Nanobody design against a Streptomycetaceae ADF-H domain

The surface that the binder covers is a patchwork of helix and loop, rich in aspartate and glutamate, with a few nonpolar side chains among them. It belongs to an ADF-H domain-containing protein from Streptomycetaceae, and the binder is a nanobody of 117 residues. All structures and outcomes here come from computational prediction and evaluation of the interface, and none is measured.

Target sequence: MVIVDKSGTAETYDDFLDQLPADEPRFVVYDLAFTVGGGERRKISLISWCPEGTTTKLRMVHSSTYNQVRNVLDGVAMYVQATDISDVEYSELVSRAS

Starting nanobody: QVQLQESGGGLVQPGGSLRLSCAASGSISSFASMGWYRQAPGKQRELVAAILKSGRTYYADSVKGRFTISRDNAKNTVYLQMNSLKPEDTAVYYCTARDSVDRRRYWGQGTQVTVSS

Predicted structure:
């Protein structure tokens, strides 16, 4: 089980996306910074990354671990389940956060 | 429904190049992502490259620097330029697309790429 703790804005978000493995699951705690109506907002997001190329064994371990990860986290305002990189685009997360 | 048709596969020597094409029956601007997966015998299907609606690209580490994904909206086609090919790149390559609205993933039938010394 790998938990990744990240934060950023539109300018740094793409660096995070480049680090997601194509064939391994991750849990990402991302402190998302964005602008709504001229004001800055921040929401802590839990991203469950389980890409299409994940093996059955890794997918099962990832799924069984999800509740444990949620139980130890505090202050999460948004939950994202992602199997494709388009599920975690900055604009997609901002749309859900807004 | 969406149909995806791959072409451009074949047999090539190590170090060679191929360009794969994927023609879509619908407008590719309606997809959240398009891309390529590959599957070697006895292995799981793995992501090779993706291009997002925004134009952003994403690559598996094993192909970074050697493969380039691109698209041509006028031709409704996505391309994978594969350079410096290695025997390890031998696989069936599948075009895939993720629809923006219904979130369904569509697959082509695949095209064989064989890199043989």
């Amino acid at each position: 089980m790998v938990i990744v703790d990240k934060s950023g804005t539109a300018e740094t978000y793409d660096d995070f996306l480049d680090q997601l493995p194509a064939d391994e699951p991750r849990f990402v705690v991302y402190d998302l910074a964005f602008t709504v109506g001229g004001g800055e907002r921040r929401k802590i997001s839990l991203i469950s990354w389980c890409p299409e190329g994940t093996t059955t064994k890794l997918r099962m371990v990832h799924s069984s671990t999800y509740n444990q990860v949620r139980n130890v986290l505090d202050g999460v305002a948004m939950y994202v389940q992602a199997t494709d990189i388009s599920d975690v685009e900055y604009s997609e997360l901002v749309s859900r956060a807004s | 429904q969406v149909q995806l048709q791959e072409s451009g596969g074949g047999l090539v020597q190590p170090g060679g190049s191929l360009r794969l094409s994927c023609a879509a029956s619908g407008s590719i601007s309606s997809f959240a992502s398009m891309g390529w997966y590959r599957q070697a015998p006895g292995k799981q299907r793995e992501l090779v490259a993706a291009i997002l609606k925004s134009g952003r690209t994403y690559y598996a580490d094993s192909v970074k620097g050697r493969f380039t994904i691109s698209r041509d909206n006028a031709k409704n086609t996505v391309y994978l330029q594969m350079n410096s090919l290695k025997p390890e790149d031998t696989a069936v390559y599948y075009c895939t697309a993720r629809d923006s609205v219904d979130r369904r993933r569509y697959w082509g039938q695949g095209t064989q790429v064989t890199v043989s010394s």

Numbering runs sequentially along each chain and follows no antibody scheme. On the target, D14, L17 and D18 lie in a helix that leads into a loop carrying L20 to A22. Another loop presents E52, and a further stretch runs from D84 in a loop, through helical I85 to D87, to E89 and E92. Each candidate makes one swap in the nanobody and is compared with the parent sequence, meaning the leading design at that point.

Candidate 1. The swap is S to N at position 33, in CDR1, and the modelled interaction gets much weaker. In the parent sequence, the serine donates or shares a hydrogen bond with the target's D84. Asparagine can also form hydrogen bonds, but the candidate yields no reliable bound structure. Its larger amide may not fit where a small hydroxyl does. The serine stays.

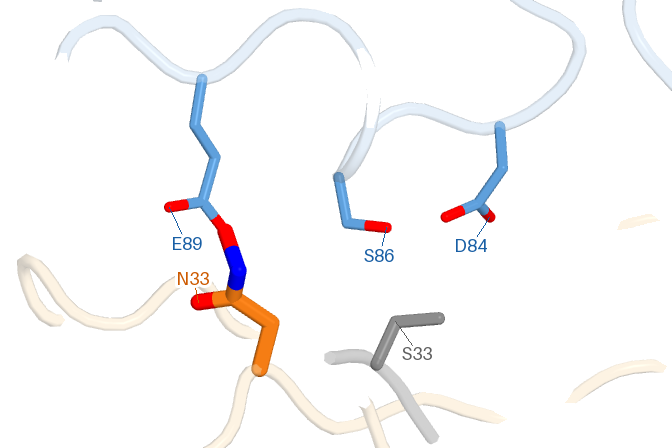
S to N at position 33 near the target's D84, S86 and E89, with the old side chain in gray, the new one in orange and target residues in blue. Here and below, any dashes link polar atoms that lie close in one sampled model; the text counts only contacts that most of the models share.

Candidate 2. With R to Y at position 105, in CDR3, predicted affinity is essentially unchanged. The arginine forms a salt bridge with the target's D84, whereas tyrosine hydrogen bonds to D84 and rests against both it and E52. Elsewhere, the binder's R56 loses touch with target L17, and its E46 comes near the similarly charged target D23. The gains and losses appear to balance, and the swap is not kept.

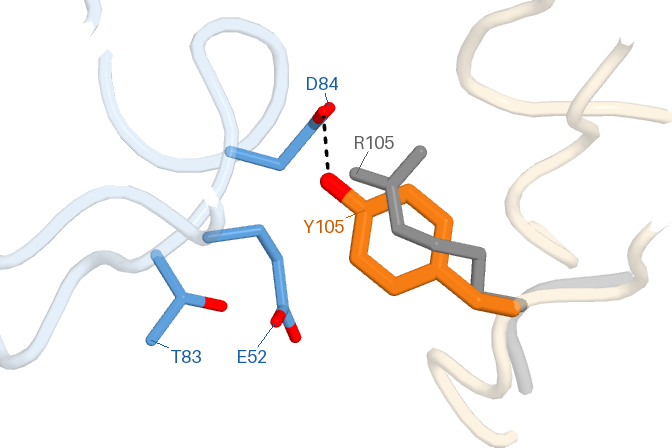
R to Y at position 105, with target residues E52, T83 and D84.

Candidate 3. Swapping R to T at position 103, also in CDR3, makes little difference to the calculation. Arginine pairs with the target's D87 and E92 but also lies near its positive R96. The short threonine makes no lasting contact, and binder E46 again approaches target D23. Relief from repulsion by R96 may offset the lost salt bridges. The parent sequence is unchanged.

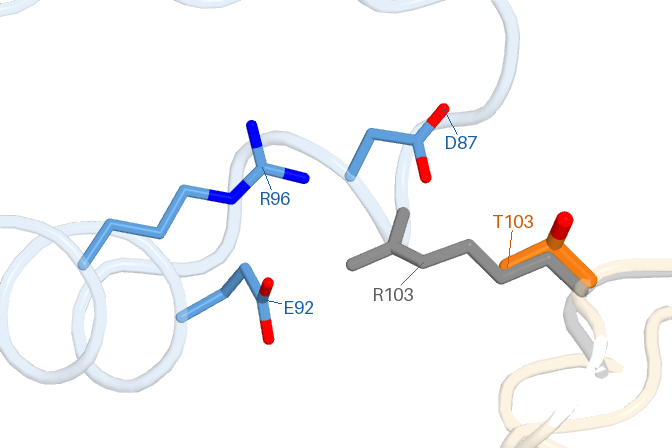
R to T at position 103, with target residues D87, E92 and R96.

Candidate 4. R to K at position 105 performs about as well as the parent sequence in silico. Lysine preserves the positive charge and the salt bridge to the target's D84, while binder E46 once more sits near target D23. Since arginine, lysine and tyrosine fare alike, this position seems to accept different ways of engaging D84. Arginine remains.

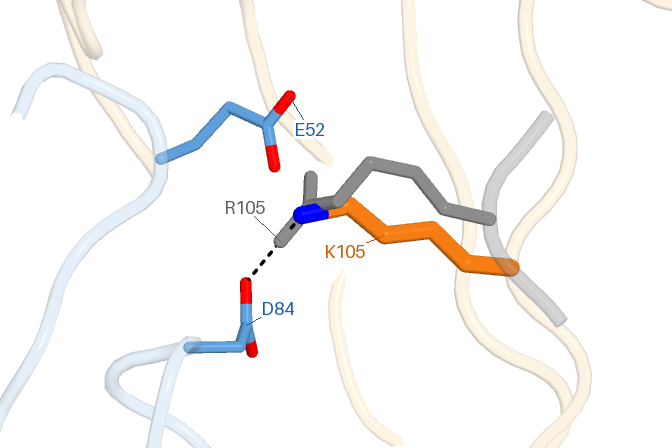
R to K at position 105, with target residues E52 and D84.

Candidate 5. The swap Y to P at position 58, in CDR2, is strongly disfavored by the calculation. The tyrosine lies against the target's I85 and hydrogen bonds to the backbone of L20 and A22, tying together separate parts of the surface. With proline, the model cannot settle on a binding arrangement. Proline has neither the reach nor the hydroxyl, and it may also distort the nanobody's backbone. Tyrosine is retained.

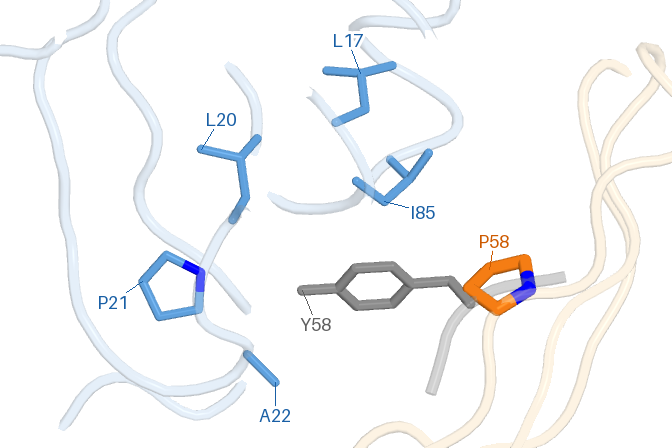
Y to P at position 58, with target residues L17, L20, P21, A22 and I85.

Candidate 6. For R to L at position 98, in CDR3, the modelled interaction holds roughly steady. The salt bridge to the target's D87 gives way to a contact between leucine and D84, and binder Y58 gains contact with target A22. A positive charge thus appears dispensable here, at least when other contacts take its place. The swap is not carried forward.

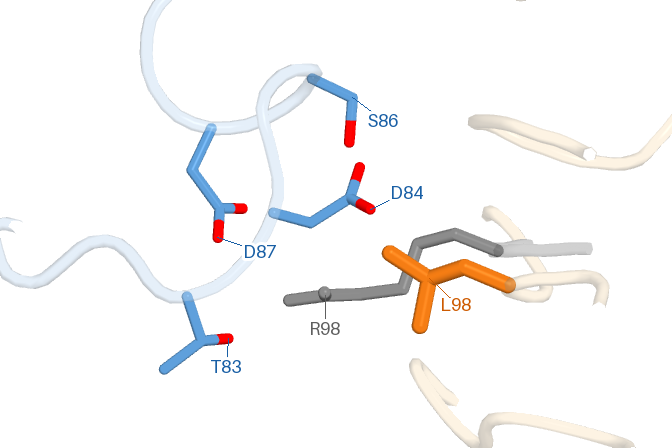
R to L at position 98, with target residues T83, D84, S86 and D87.

Candidate 7. Position 33 changes from S to V, and predicted affinity decreases. Valine cannot reproduce the serine's hydrogen bond to the target's D84, and no dependable complex emerges. Both polar asparagine and nonpolar valine are larger than serine, so crowding is a plausible common cause, although there is no trustworthy structure to confirm it. Serine stays.

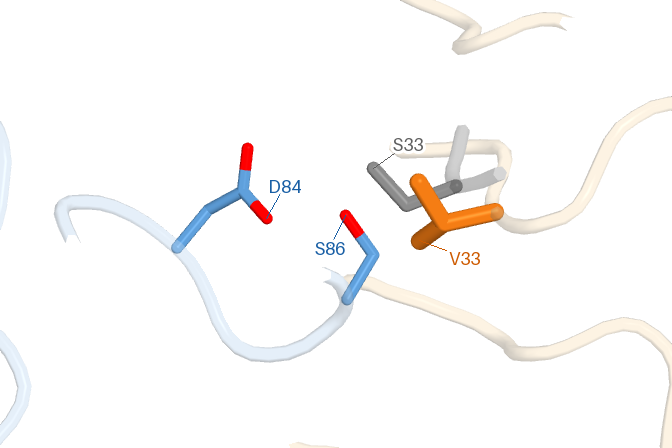
S to V at position 33, with target residues D84 and S86.

Candidate 8. R to H at position 56, in CDR2, outperforms the parent sequence by a wide margin in silico. Arginine forms salt bridges with the target's D14 and D18, hydrogen bonds to the D14 backbone and touches L17. Histidine instead leans against D14 and hydrogen bonds to D18.

The neighbors adjust as well. Binder Y58 gains contact with target L17 and A22, and binder S54 gains a backbone hydrogen bond with target E89. Meanwhile, binder S33 loses its bond to target D84, and binder Q44 leaves target T55. The compact ring may let CDR2 seat more closely, which would outweigh the lost salt bridges even on this acidic helix. This candidate becomes the parent sequence.

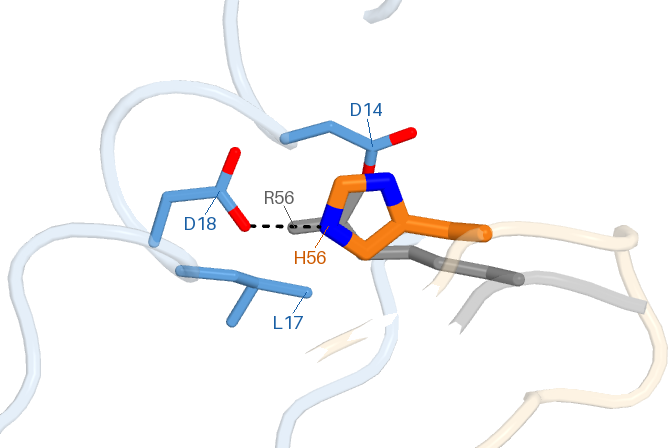
R to H at position 56, with target residues D14, L17 and D18.

Candidate 9. After L to F at position 52, in CDR2, the modelled interaction gets weaker. Leucine nestles against the target's I85, S86 and E89. Phenylalanine keeps I85 and E89 and reaches L17, and binder L47 picks up I85. However, binder S54 loses its hydrogen bonds to target E89, and binder H56 shifts from target D14 to Y13. The ring seems to push its neighbors out of place, so leucine is kept.

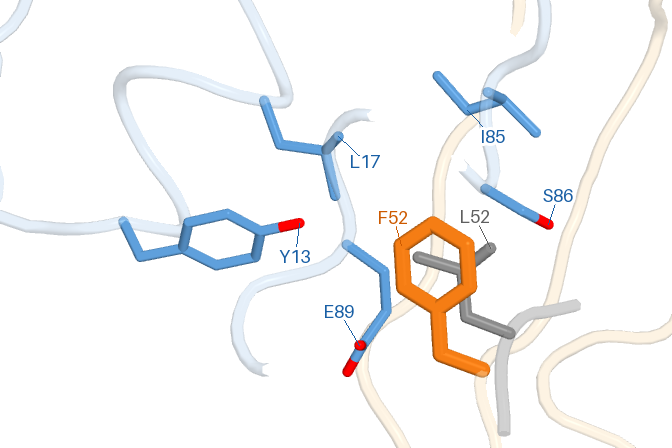
L to F at position 52, with target residues Y13, L17, I85, S86 and E89.

Candidate 10. Predicted affinity decreases sharply with L to H at position 52. The leucine's contacts with the target's I85, S86 and E89 have no clear replacement, because this candidate's placement on the target is uncertain. Like phenylalanine, histidine puts a rigid ring in a space that seems to suit a branched aliphatic chain. Its polarity beside I85 may add a further cost. Leucine stays.

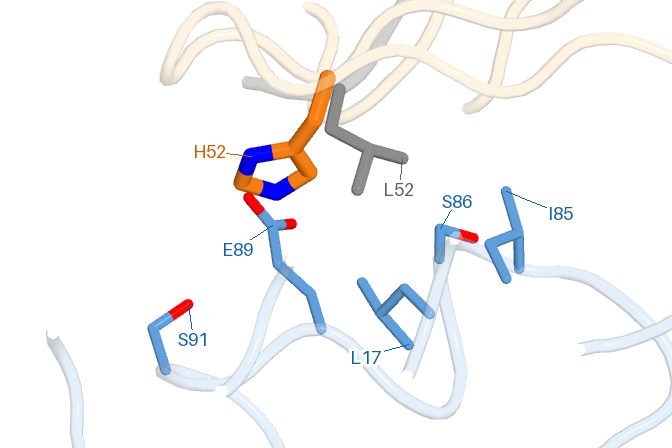
L to H at position 52, laid onto the parent sequence's pose, with target residues L17, I85, S86, E89 and S91.

Candidate 11. Y to D at position 58 underperforms severely in silico. In the current parent sequence, tyrosine touches the target's L17, A22 and I85 while hydrogen bonding to the backbone of L20 and A22. The aspartate version has no credible docked structure. Aspartate is probably too short to span this site, and it brings negative charge to a nonpolar patch bordered by acids. The swap is dropped.

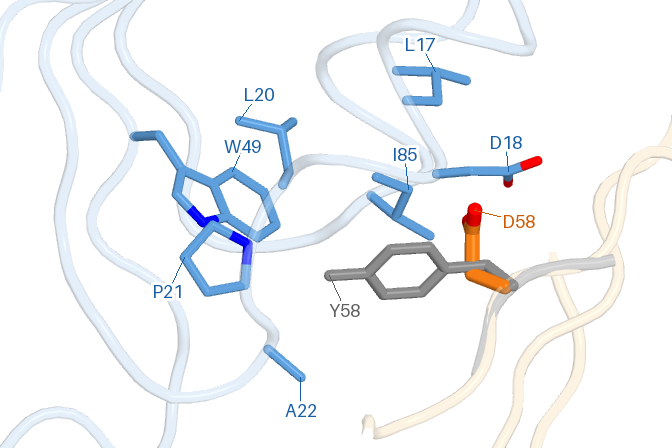
Y to D at position 58, laid onto the parent sequence's pose, with target residues including L17, D18, L20, A22 and I85.

Candidate 12. With Y to A at position 58, the modelled interaction gets far weaker. Alanine removes both the ring that covers the target's L17, A22 and I85 and the hydroxyl that reaches its backbone, and the prediction finds no convincing complex. Because alanine adds neither charge nor proline's rigidity, the result suggests that losing the tyrosine side chain is costly in itself. The parent sequence stands.

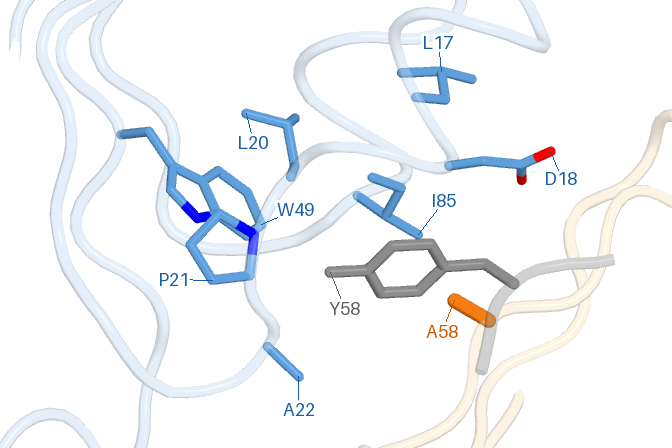
Y to A at position 58, with target residues including L17, L20, P21, A22 and I85.

Candidate 13. The calculation heavily disfavors R to E at position 98. In the present parent sequence, this arginine lies against the target's D84, forms salt bridges with D84 and D87, and hydrogen bonds to S86. With glutamate, the binding geometry is unresolved. Neutral leucine is tolerated in the earlier background, so repulsion from these aspartates is a likelier explanation than loss of the salt bridges alone. Arginine is retained.

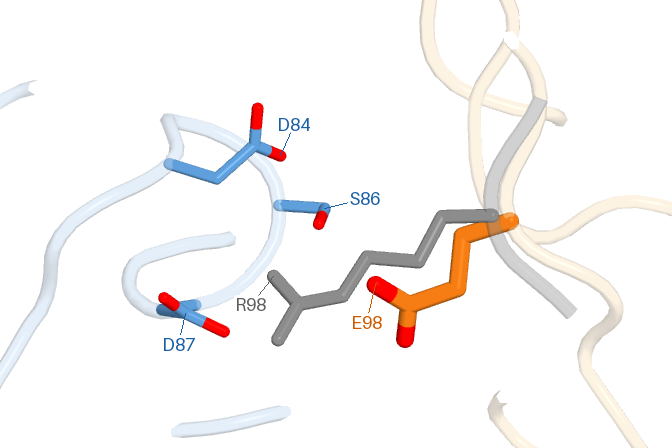
R to E at position 98, laid onto the parent sequence's pose, with target residues D84, S86 and D87.

Candidate 14. For Y to W at position 58, predicted affinity decreases steeply. Tryptophan still touches the target's A22 and I85 and adds P21, but it gives up tyrosine's nonpolar contact with L17. Its hydrogen bonds go to the backbone of L17 and L20, in place of L20 and A22. These contacts look reasonable and do not readily explain so large a loss. Taken with proline, aspartate and alanine, the result points to a need for tyrosine's particular shape and hydroxyl placement. Tyrosine stays.

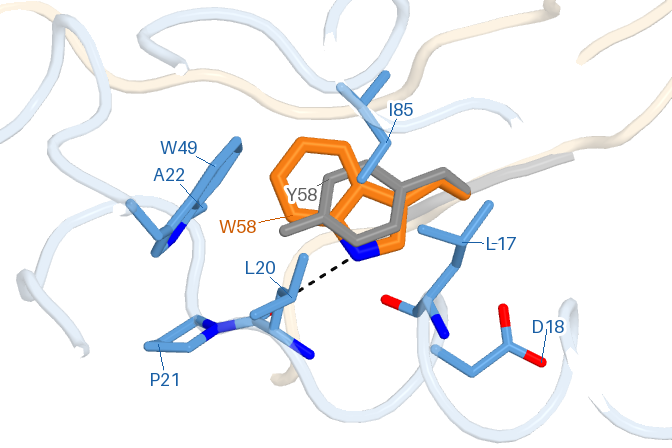
Y to W at position 58, with target residues including L17, L20, P21, A22 and I85.

Candidate 15. T to R at position 57, in CDR2, is favored by the calculation. Both side chains only graze the target's D18, so direct contacts do not account for the gain. Added positive charge near an acidic surface might help at long range, or the swap might influence the shape of CDR2. This candidate becomes the parent sequence, carrying H56 and R57.

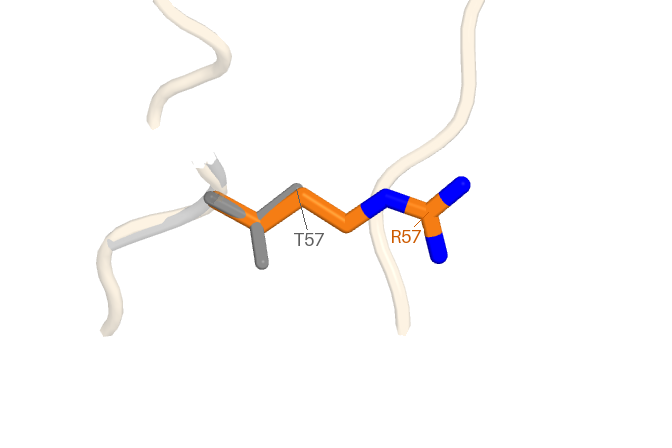
T to R at position 57, with no target residue close enough to be drawn.

Candidate 16. K to R at position 53, in CDR2, leaves predicted affinity about level. Lysine and arginine each make only marginal contact with the target's E89. Exchanging one long positive side chain for another seems to matter little when neither is firmly engaged. The swap is not adopted.

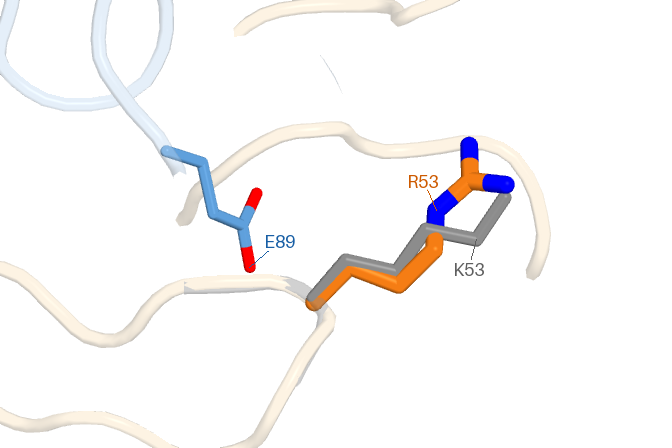
K to R at position 53, with target residue E89.

Candidate 17. With K to E at position 53, the modelled interaction gets stronger. Where lysine merely brushes the target's E89, the new residue forms a backbone hydrogen bond with it, despite bringing like charges together. Framework residue Y37 gains contact with target E52 and D84, including a hydrogen bond to D84. Binder L52 loses target I85 and S86, and binder S54 loses its backbone bond with E89. Charge pairing cannot explain this gain, which may instead reflect a shift in how the nanobody sits. The swap is kept.

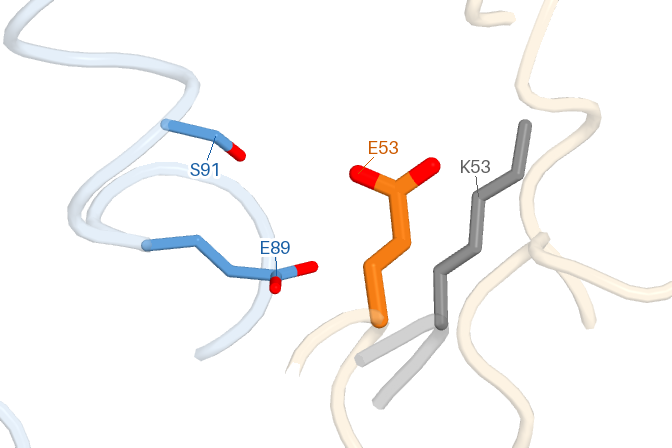
K to E at position 53, with target residues E89 and S91.

The best design overall is candidate 17, which combines K to E at position 53, R to H at position 56 and T to R at position 57. It greatly outperforms the starting nanobody in silico, and its interface is predicted with confidence.

Final nanobody: QVQLQESGGGLVQPGGSLRLSCAASGSISSFASMGWYRQAPGKQRELVAAILESGHRYYADSVKGRFTISRDNAKNTVYLQMNSLKPEDTAVYYCTARDSVDRRRYWGQGTQVTVSS

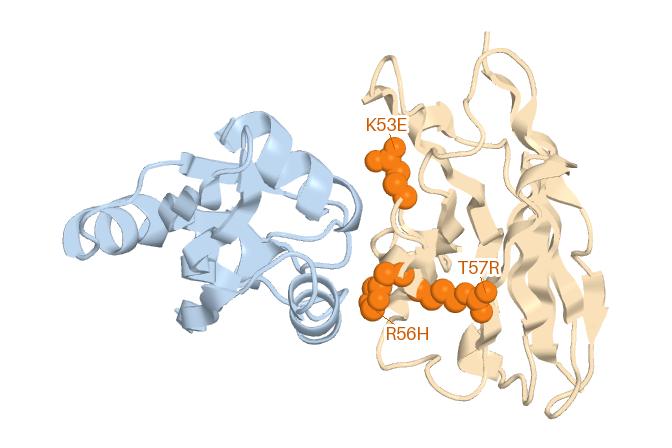
The final complex, with the target in pale blue, the binder in pale orange and the side chains that differ from the start as orange spheres.

On this target, the predictions favor an interface centered on CDR2. Position 58 needs tyrosine, which in the final model lies against the target's L17, D18 and I85 and hydrogen bonds to the backbone of L20 and A22. Position 56 does better with compact histidine than with arginine against target D14 and D18, and position 52 prefers leucine, which ends up beside target E89. Arginine at 57 and glutamate at 53 are also favored, for less certain reasons.

In CDR3, the binder's R98, R103 and R105 pair with the target's D87, E92, and E52 and D84, respectively, though each tolerates a neutral replacement in the starting background. The framework contributes too, with Y37 against target E52 and D84, R45 against E52 and G53, and L47 against I85.

The calculations argue against replacing Y58, placing a ring at position 52, enlarging S33 or putting negative charge at position 98. Although the surface is acidic, the predictions favor a close fit at each position over simply adding positive charge.